Substitutions in a minibinder against a phycobilisome rod linker

The target was the PBS-linker domain of the phycoerythrocyanin-associated 34.5 kDa phycobilisome rod linker polypeptide from Mastigocladus laminosus.

Target sequence: STSVAERLAIKDEVDKKIELRPNWSEDELQIVFKTAYEQVFGRQGLYASQRFATAEALLRNGKISVKQFIELLAKSEFYKECFFYNNSQVRFIELNYKHLLGRAPYDQSEIAFHVDLYAAAGYDAEIESYIYSPEYDNAFGNFVVPYYRGFQSIPGMKTVGFNRIFELYRGRANSDN

Starting binder sequence: MTYKEFLLKIAKKVSEKYNKGKVNDERAGELIAVLAYQYRIPEGDVKEILKVLSPESQKYALKYFKKLKEKEKEENQ

The two are predicted to dock like this:
């Protein structure tokens, strides 16, 4: 009764989700670390000397969630070195969507909003806006490592308001650039 | 941190910049309205969070929030 295409799509999505479950084994925890590093820092991941030992210990000991682990990575000086200092603001925002929400920005209004958010509230707020959004909660909760979701996995977030929101913001989005 | 707590944090930071003359009432209101809209926050919760802003900024924020929701309805008709 289930089509081959549906089975393959379901299997692919399940195979991509890495979650830290309550009775995790050490092997499962190491997979969480590796997957998080690859998602946040890109395909290459991290060398062993670059791992976030203190953040890993906090996650291991149940002092923080996977969501908070991701937050620590994205707020780190190393993340800034990789993606913030050497990129345009627009490119940085695109990378943040990719790394933290598993998708590209849908439109210029999302980009313009993050430009204004950074100007008003700074780097940490820029990072927090992805991780503490309802979208993040709905997709990953506290214990799923972010992953690529594609544009079709976000019902309701694909509204047709792109050009209207951008026009409302247009004259004000360039205040700090 | 919950999304409501985050929105409140941003509203407080925006209010501080307004008090320092860095963000005017219209821009403060628009930023919070857009964030609340993108996050799909109910209007009642938006009004509660807006209380940290000046009365003028609250007025602009509510106006822009309602305008964004009205325009979305028109496009979906």
């Amino acid at each position: 009764s289930t089509s081959v295409a549906e089975r393959l799509a379901i299997k692919d999505e399940v195979d991509k989700k890495i979650e830290l479950r309550p009775n995790w084994s050490e092997d499962e925890l190491q997979i969480v670390f590796k997957t998080a590093y690859e998602q946040v820092f890109g395909r290459q991941g991290l060398y062993a000397s670059q791992r976030f030992a203190t953040a890993e210990a906090l996650l291991r000991n149940g002092k923080i969630s996977v969501k908070q682990f991701i937050e620590l990575l994205a707020k780190s000086e190393f993340y800034k070195e990789c993606f913030f200092y050497n990129n345009s603001q627009v490119r940085f925002i695109e990378l943040n969507y990719k790394h933290l929400l598993g998708r590209a920005p849908y439109d210029q209004s999302e980009i313009a909003f993050h430009v204004d958010l950074y100007a008003a509230a700074g780097y940490d707020a820029e990072i927090e806006s992805y991780i503490y959004s309802p979208e993040y909660d709905n997709a990953f909760g506290n214990f799923v490592v972010p992953y690529y979701r594609g544009f079709q996995s976000i019902p309701g977030m694909k509204t047709v308001g792109f050009n209207r929101i951008f026009e409302l913001y247009r004259g004000r989005a360039n205040s700090d650039n | 941190m919950t999304y409501k707590e985050f929105l409140l944090k941003i509203a407080k930071k925006v209010s501080e910049k307004y008090n320092k003359g860095k963000v005017n009432d219209e821009r403060a209101g628009e930023l919070i309205a857009v964030l609340a809209y993108q996050y799909r926050i109910p209007e009642g919760d938006v009004k509660e969070i807006l209380k940290v802003l000046s009365p003028e900024s609250q007025k602009y924020a509510l106006k822009y929030f309602k305008k964004l929701k009205e325009k979305e309805k028109e496009e979906n008709q």

All structures were computed, so every effect on binding is a prediction rather than a measurement.

Candidate 1 made L31V in helix 2 of the starting binder, where leucine lay against target F113, D116 and L117. It was expected to be a stronger binder and became the reference, the design on which further substitutions were made and judged. Valine kept only D116, but the binder shifted, bringing its Y3 to target D137, its I10 to target A125 and its Y39 into a hydrogen bond with the target S133 backbone. The shorter side chain may have let both helices settle more favorably.

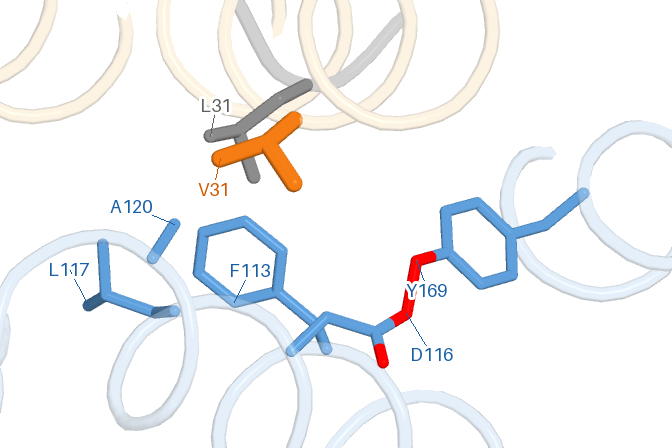
L31V near target F113, D116 and L117, with the old side chain gray, the new one orange and target residues blue. Throughout, dashed lines are the polar contacts of just the one model drawn; the text follows the consensus of the predictions, so the two can differ.

Candidate 2 combined Q38K+Y64M. Binder Q38, in helix 2, touched target F162, while Y64, in helix 4, had no steady partner. Expected binding was about the same, and the reference stayed. In a shifted pose, lysine met target F113 and F162 and methionine met F166 and Y169. Losing the hydrogen bond from binder Y39 to target S133 may have offset this extra packing.

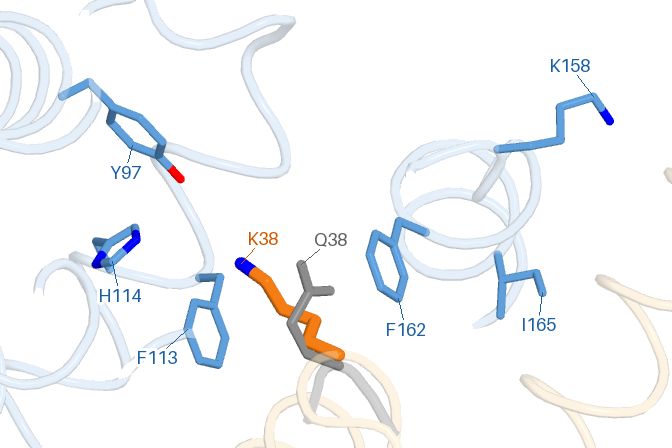
Q38K beside target F113, F162 and I165.

Candidate 3 carried N24D+E30K+Y64M, in a loop, helix 2 and helix 4 respectively, where none of the old residues consistently touched the target. The result was expected to be a stronger binder, and all three substitutions entered the reference. Binder K30 only grazed target D116, and the other two made no lasting contact. Charge attraction to D116 was plausible, but the contacts did not explain the gain or single out a substitution.

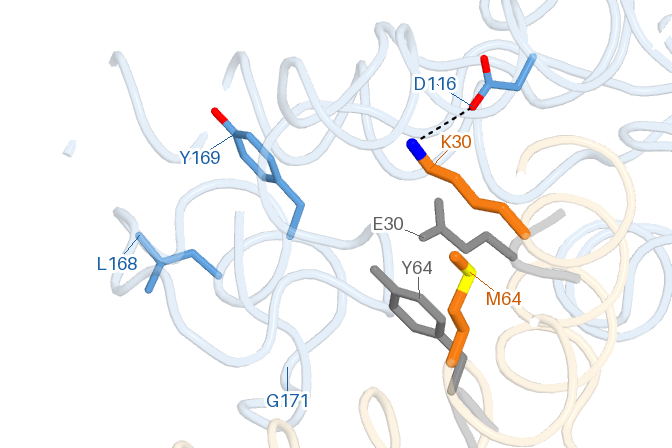
E30K and Y64M with target D116, L168 and Y169.

Candidate 4 placed K13Y+K17M in helix 1. Binder K13 touched target A121 and formed a salt bridge with E128, while binder K17 rested on target A120. No real change in binding was expected, so neither was kept. Tyrosine covered target A121 and A125 and hydrogen-bonded to E128, and methionine stayed on A120. The new side chains probably did much the same work as the lysines.

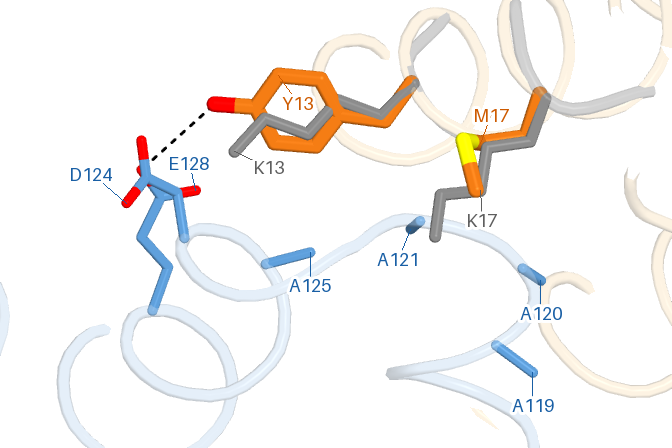
K13Y and K17M near target A120, A121, A125 and E128.

Candidate 5 was Y3R+Y39H. In helix 1, binder Y3 lay against target P134 and D137, hydrogen-bonding to the latter. In helix 2, binder Y39 covered target Y132, S133 and P134 and hydrogen-bonded to the S129 and S133 backbone. This candidate was expected to bind about as well as the reference, which stood. Both new residues touched only P134, though gains elsewhere, including a salt bridge from binder D24 to target R172, may have compensated.

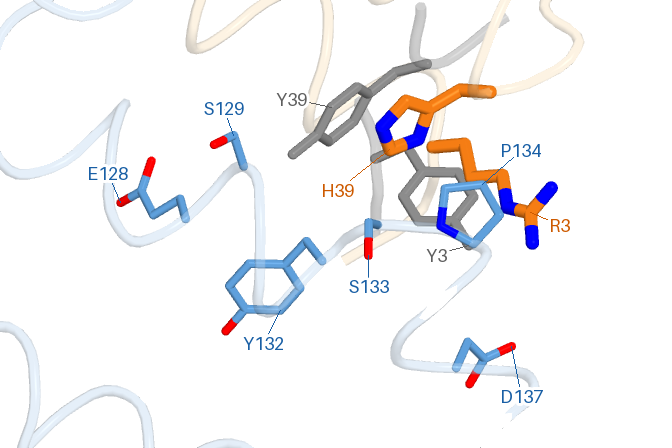
Y3R and Y39H around target Y132, S133, P134 and D137.

Candidate 6 brought together Y3E+F65L+N76K. Binder Y3 engaged target P134 and D137, whereas the two helix 4 residues had no stable target contact. It was expected to be a much weaker binder and was dropped. Glutamate left the tyrosine's partners for a salt bridge with target K158, and binder L65 and K76 remained unengaged. Lost packing or a disturbed binder fold could have contributed, but the three effects were not separable.

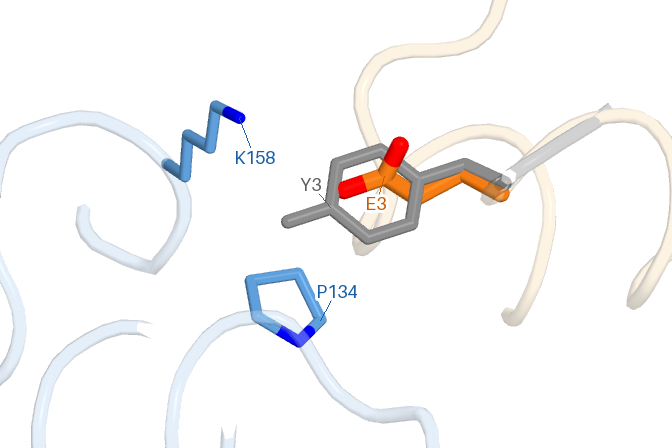
Y3E with target P134 and K158.

Candidate 7 introduced E72Y at a helix 4 position with no regular partner in the reference. Binding was expected to hold level, and the substitution was not retained. Tyrosine reached target E167 and L168, while binder Y3 traded its packing on target D137 for contacts with R172, A173 and N174. The interface appeared to have rearranged without net benefit.

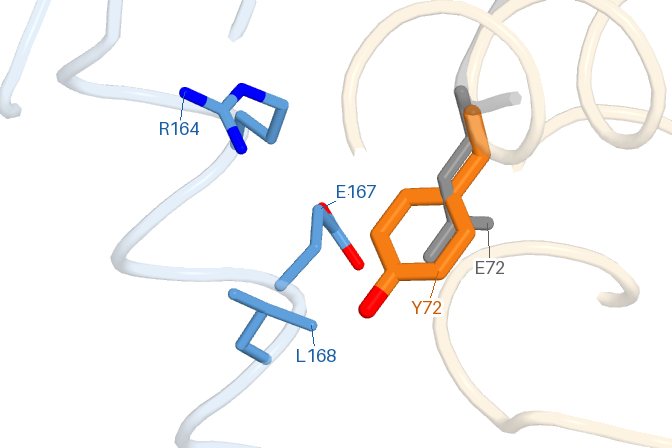
E72Y beside target R164, E167 and L168.

Candidate 8 paired M1A+K13Y. The binder's terminal methionine touched target Y132, and its K13 met target A121 and E128. The expectation was a binder of similar strength, leaving the reference in place. Alanine lost Y132, and tyrosine lay over target A121 and A125 with no bond to E128. Fresh packing, including binder V34 against target F166 and Y169, possibly balanced the losses.

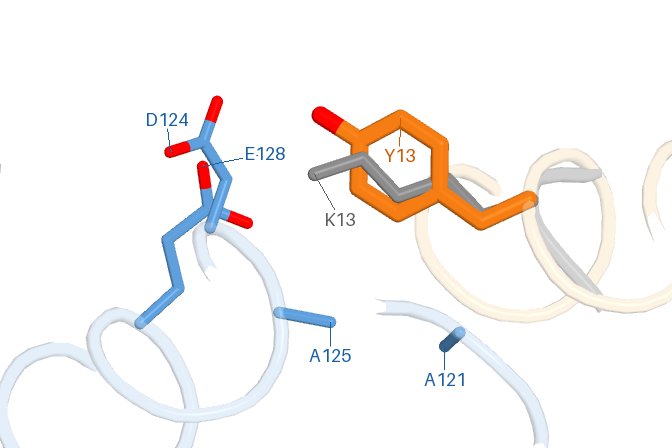
K13Y near target A121, A125 and E128.

Candidate 9 made K17F+Y39L. Binder K17 touched only target A120, while binder Y39 covered target Y132 through P134 and held its backbone hydrogen bonds. A stronger binder was expected, and this became the reference. The pose moved, with phenylalanine spreading across target A119, A120, A121 and G122 and leucine merely brushing Y132 through P134. Alanine and glycine offer a low, largely nonpolar surface suited to a flat ring, a likely explanation, although neither substitution was tested alone.

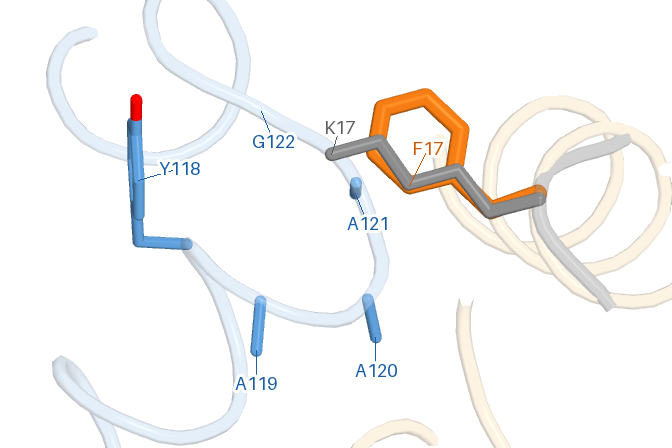
K17F with target A119, A120, A121 and G122.

Candidate 10 carried Y3E+R40K. Binder Y3 now touched target S133 and P134 and hydrogen-bonded to D137, and binder loop residue R40 skimmed target F162. It was expected to be a comparable binder and was set aside. Glutamate kept P134, lysine reached target G156, and in the shifted pose the binder M1 backbone hydrogen-bonded to D137, perhaps standing in for the tyrosine. Y3E was thus tolerated here, which cautioned against blaming it alone for candidate 6.

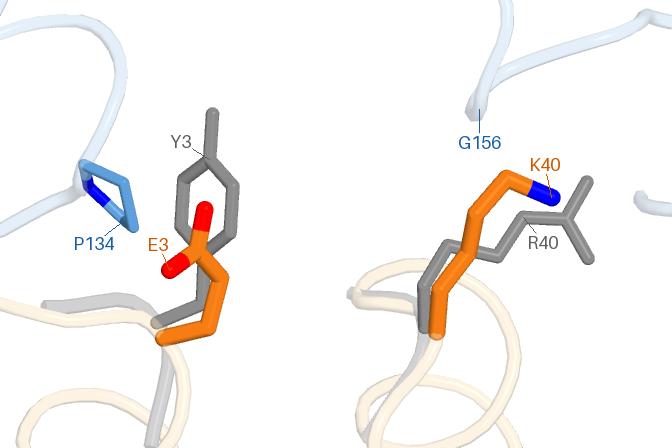
Y3E and R40K with target P134 and G156.

Candidate 11 put Y37F+L39A into helix 2, where Y37 lacked a steady partner and L39 lightly touched target Y132, S133 and P134. With binding expected to be essentially unchanged, the reference remained. Phenylalanine found target I165, and alanine kept faint contact with P134. Position 39 apparently needed little bulk in this pose.

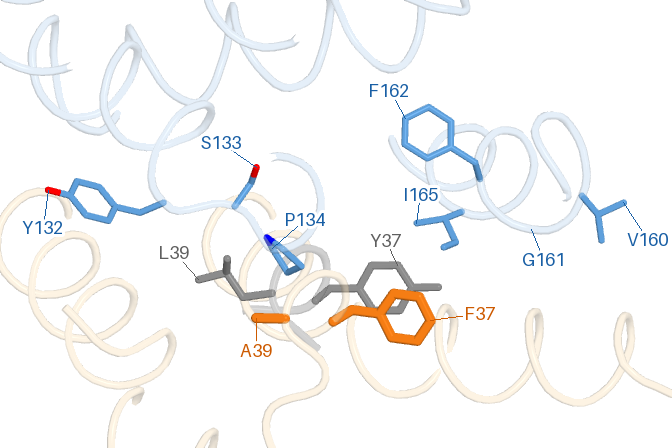
Y37F and L39A near target Y132, P134 and I165.

Candidate 12 tested R40K alone, replacing the arginine that skimmed target F162. It was expected to be neither a stronger nor a weaker binder and was not adopted. Lysine made no consistent contact, suggesting that this loop side chain contributed little directly.

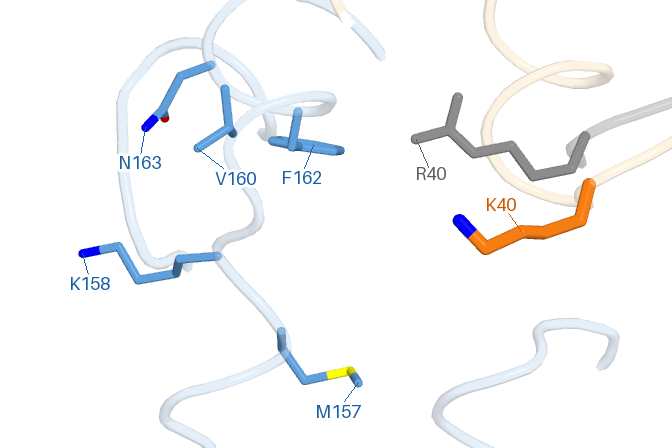
R40K near target M157, K158 and F162.

Candidate 13 combined F6K+K9Y+V34F. In helix 1, F6 sat against target E128, S129 and Y132, and binder K9 formed a salt bridge with E128 close to the like-charged target K75. In helix 2, V34 touched target F113. A much weaker binder was expected, and the reference was kept. The model could not place this binder reliably, so no new contacts could be assigned. Putting a charge where a ring had packed, removing a salt bridge and crowding F113 were all possible causes.

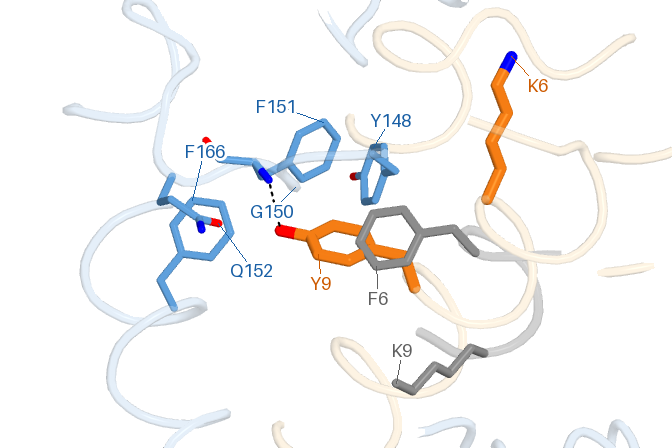
F6K and K9Y with target Y148, F151, Q152 and F166.

Candidate 14 was Y37T+E75R. Binder Y37 had no regular partner, while E75, in helix 4, lay against target R164 and made a backbone hydrogen bond with it. Expected strength stayed near that of the reference, and neither substitution was carried forward. The pose shifted and neither new residue held a contact, so the R164 interaction seemed dispensable.

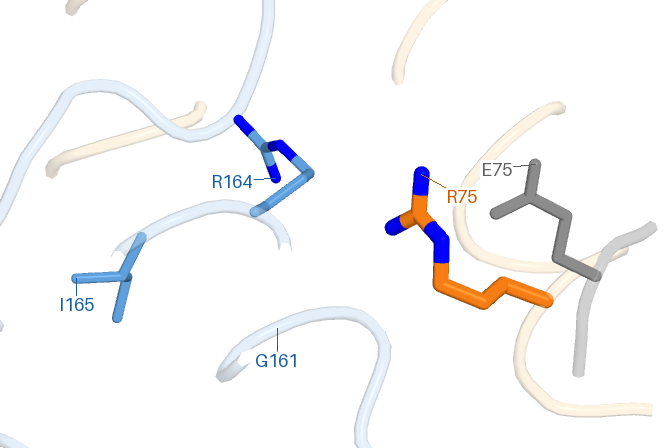
E75R near target G161, R164 and I165.

Candidate 15 introduced Q38L where glutamine touched target F113. This was expected to be a roughly equivalent binder, and the reference held. Leucine kept F113 and added target F162 and I165, while binder E75 stopped packing against target R164. Leucine suited these nonpolar neighbors, and the contacts did not clearly explain the lack of gain.

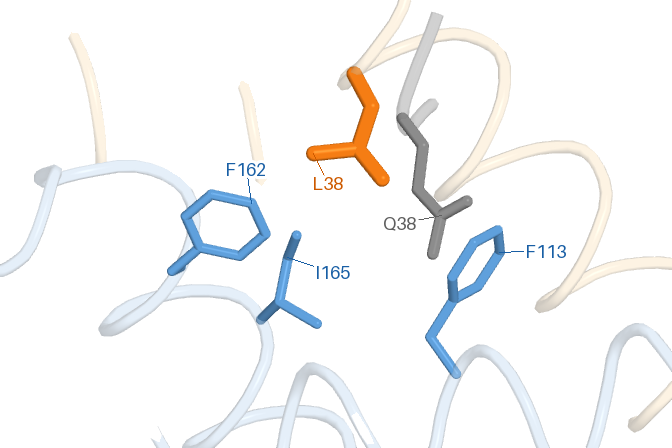
Q38L beside target F113, F162 and I165.

Candidate 16 made E72V, replacing a helix 4 glutamate with no steady target contact. No appreciable difference in binding was expected, and glutamate stayed. Valine also found no partner, although the binder shifted and its K30 formed a salt bridge with target D116. The position was probably too peripheral to matter much.

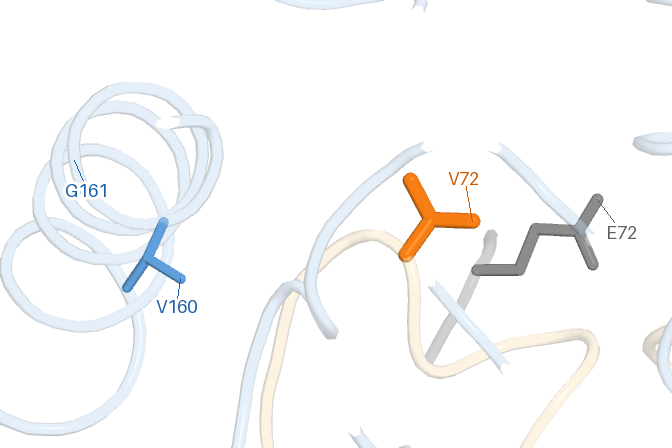
E72V near target V160 and G161.

The best design overall was candidate 9, carrying K17F+N24D+E30K+L31V+Y39L+Y64M. It was expected to be a much stronger binder than the starting design, and its interface was modeled with confidence.

Final binder sequence: MTYKEFLLKIAKKVSEFYNKGKVDDERAGKVIAVLAYQLRIPEGDVKEILKVLSPESQKYALKMFKKLKEKEKEENQ

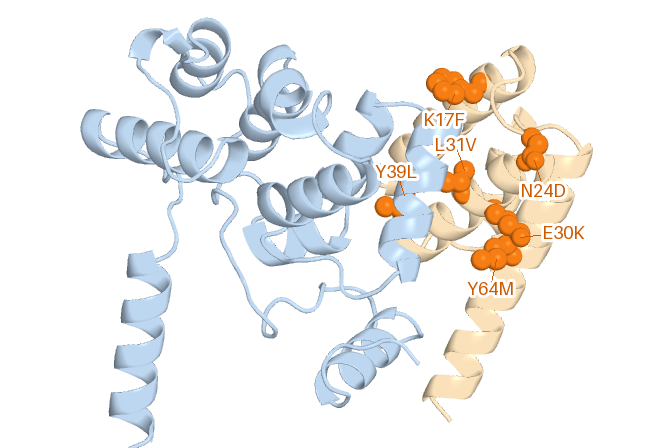
The final complex, with the target pale blue, the binder pale orange and side chains that differ from the start shown as orange spheres.

The predictions favored an interface carried by binder helices 1 and 2. Helix 1 supplied aromatic rings, with F17 over target A119 through G122 and F6 against target E128, S129 and Y132. Between them, nonpolar binder I10 met target A125, and positive binder K9 paired with target E128. In helix 2, R27 paired with target D116, a compact valine was preferred to leucine at position 31, and V34, L35 and Q38 gathered around target F113. Only the preference at position 31 came from an isolated improvement, and F17 arrived together with L39.

Binder positions 13, 37, 38, 39, 40, 72 and 75 accepted other side chains, and extra packing from 37, 38 or 72 brought no expected gain. Tyrosine at binder position 3 suited target P134 and D137 but was replaceable in some settings. The combinations to avoid were Y3E+F65L+N76K and F6K+K9Y+V34F, the latter suggesting that the predictions favored keeping the aromatic ring at 6, positive charge at 9 and small nonpolar side chain at 34 together.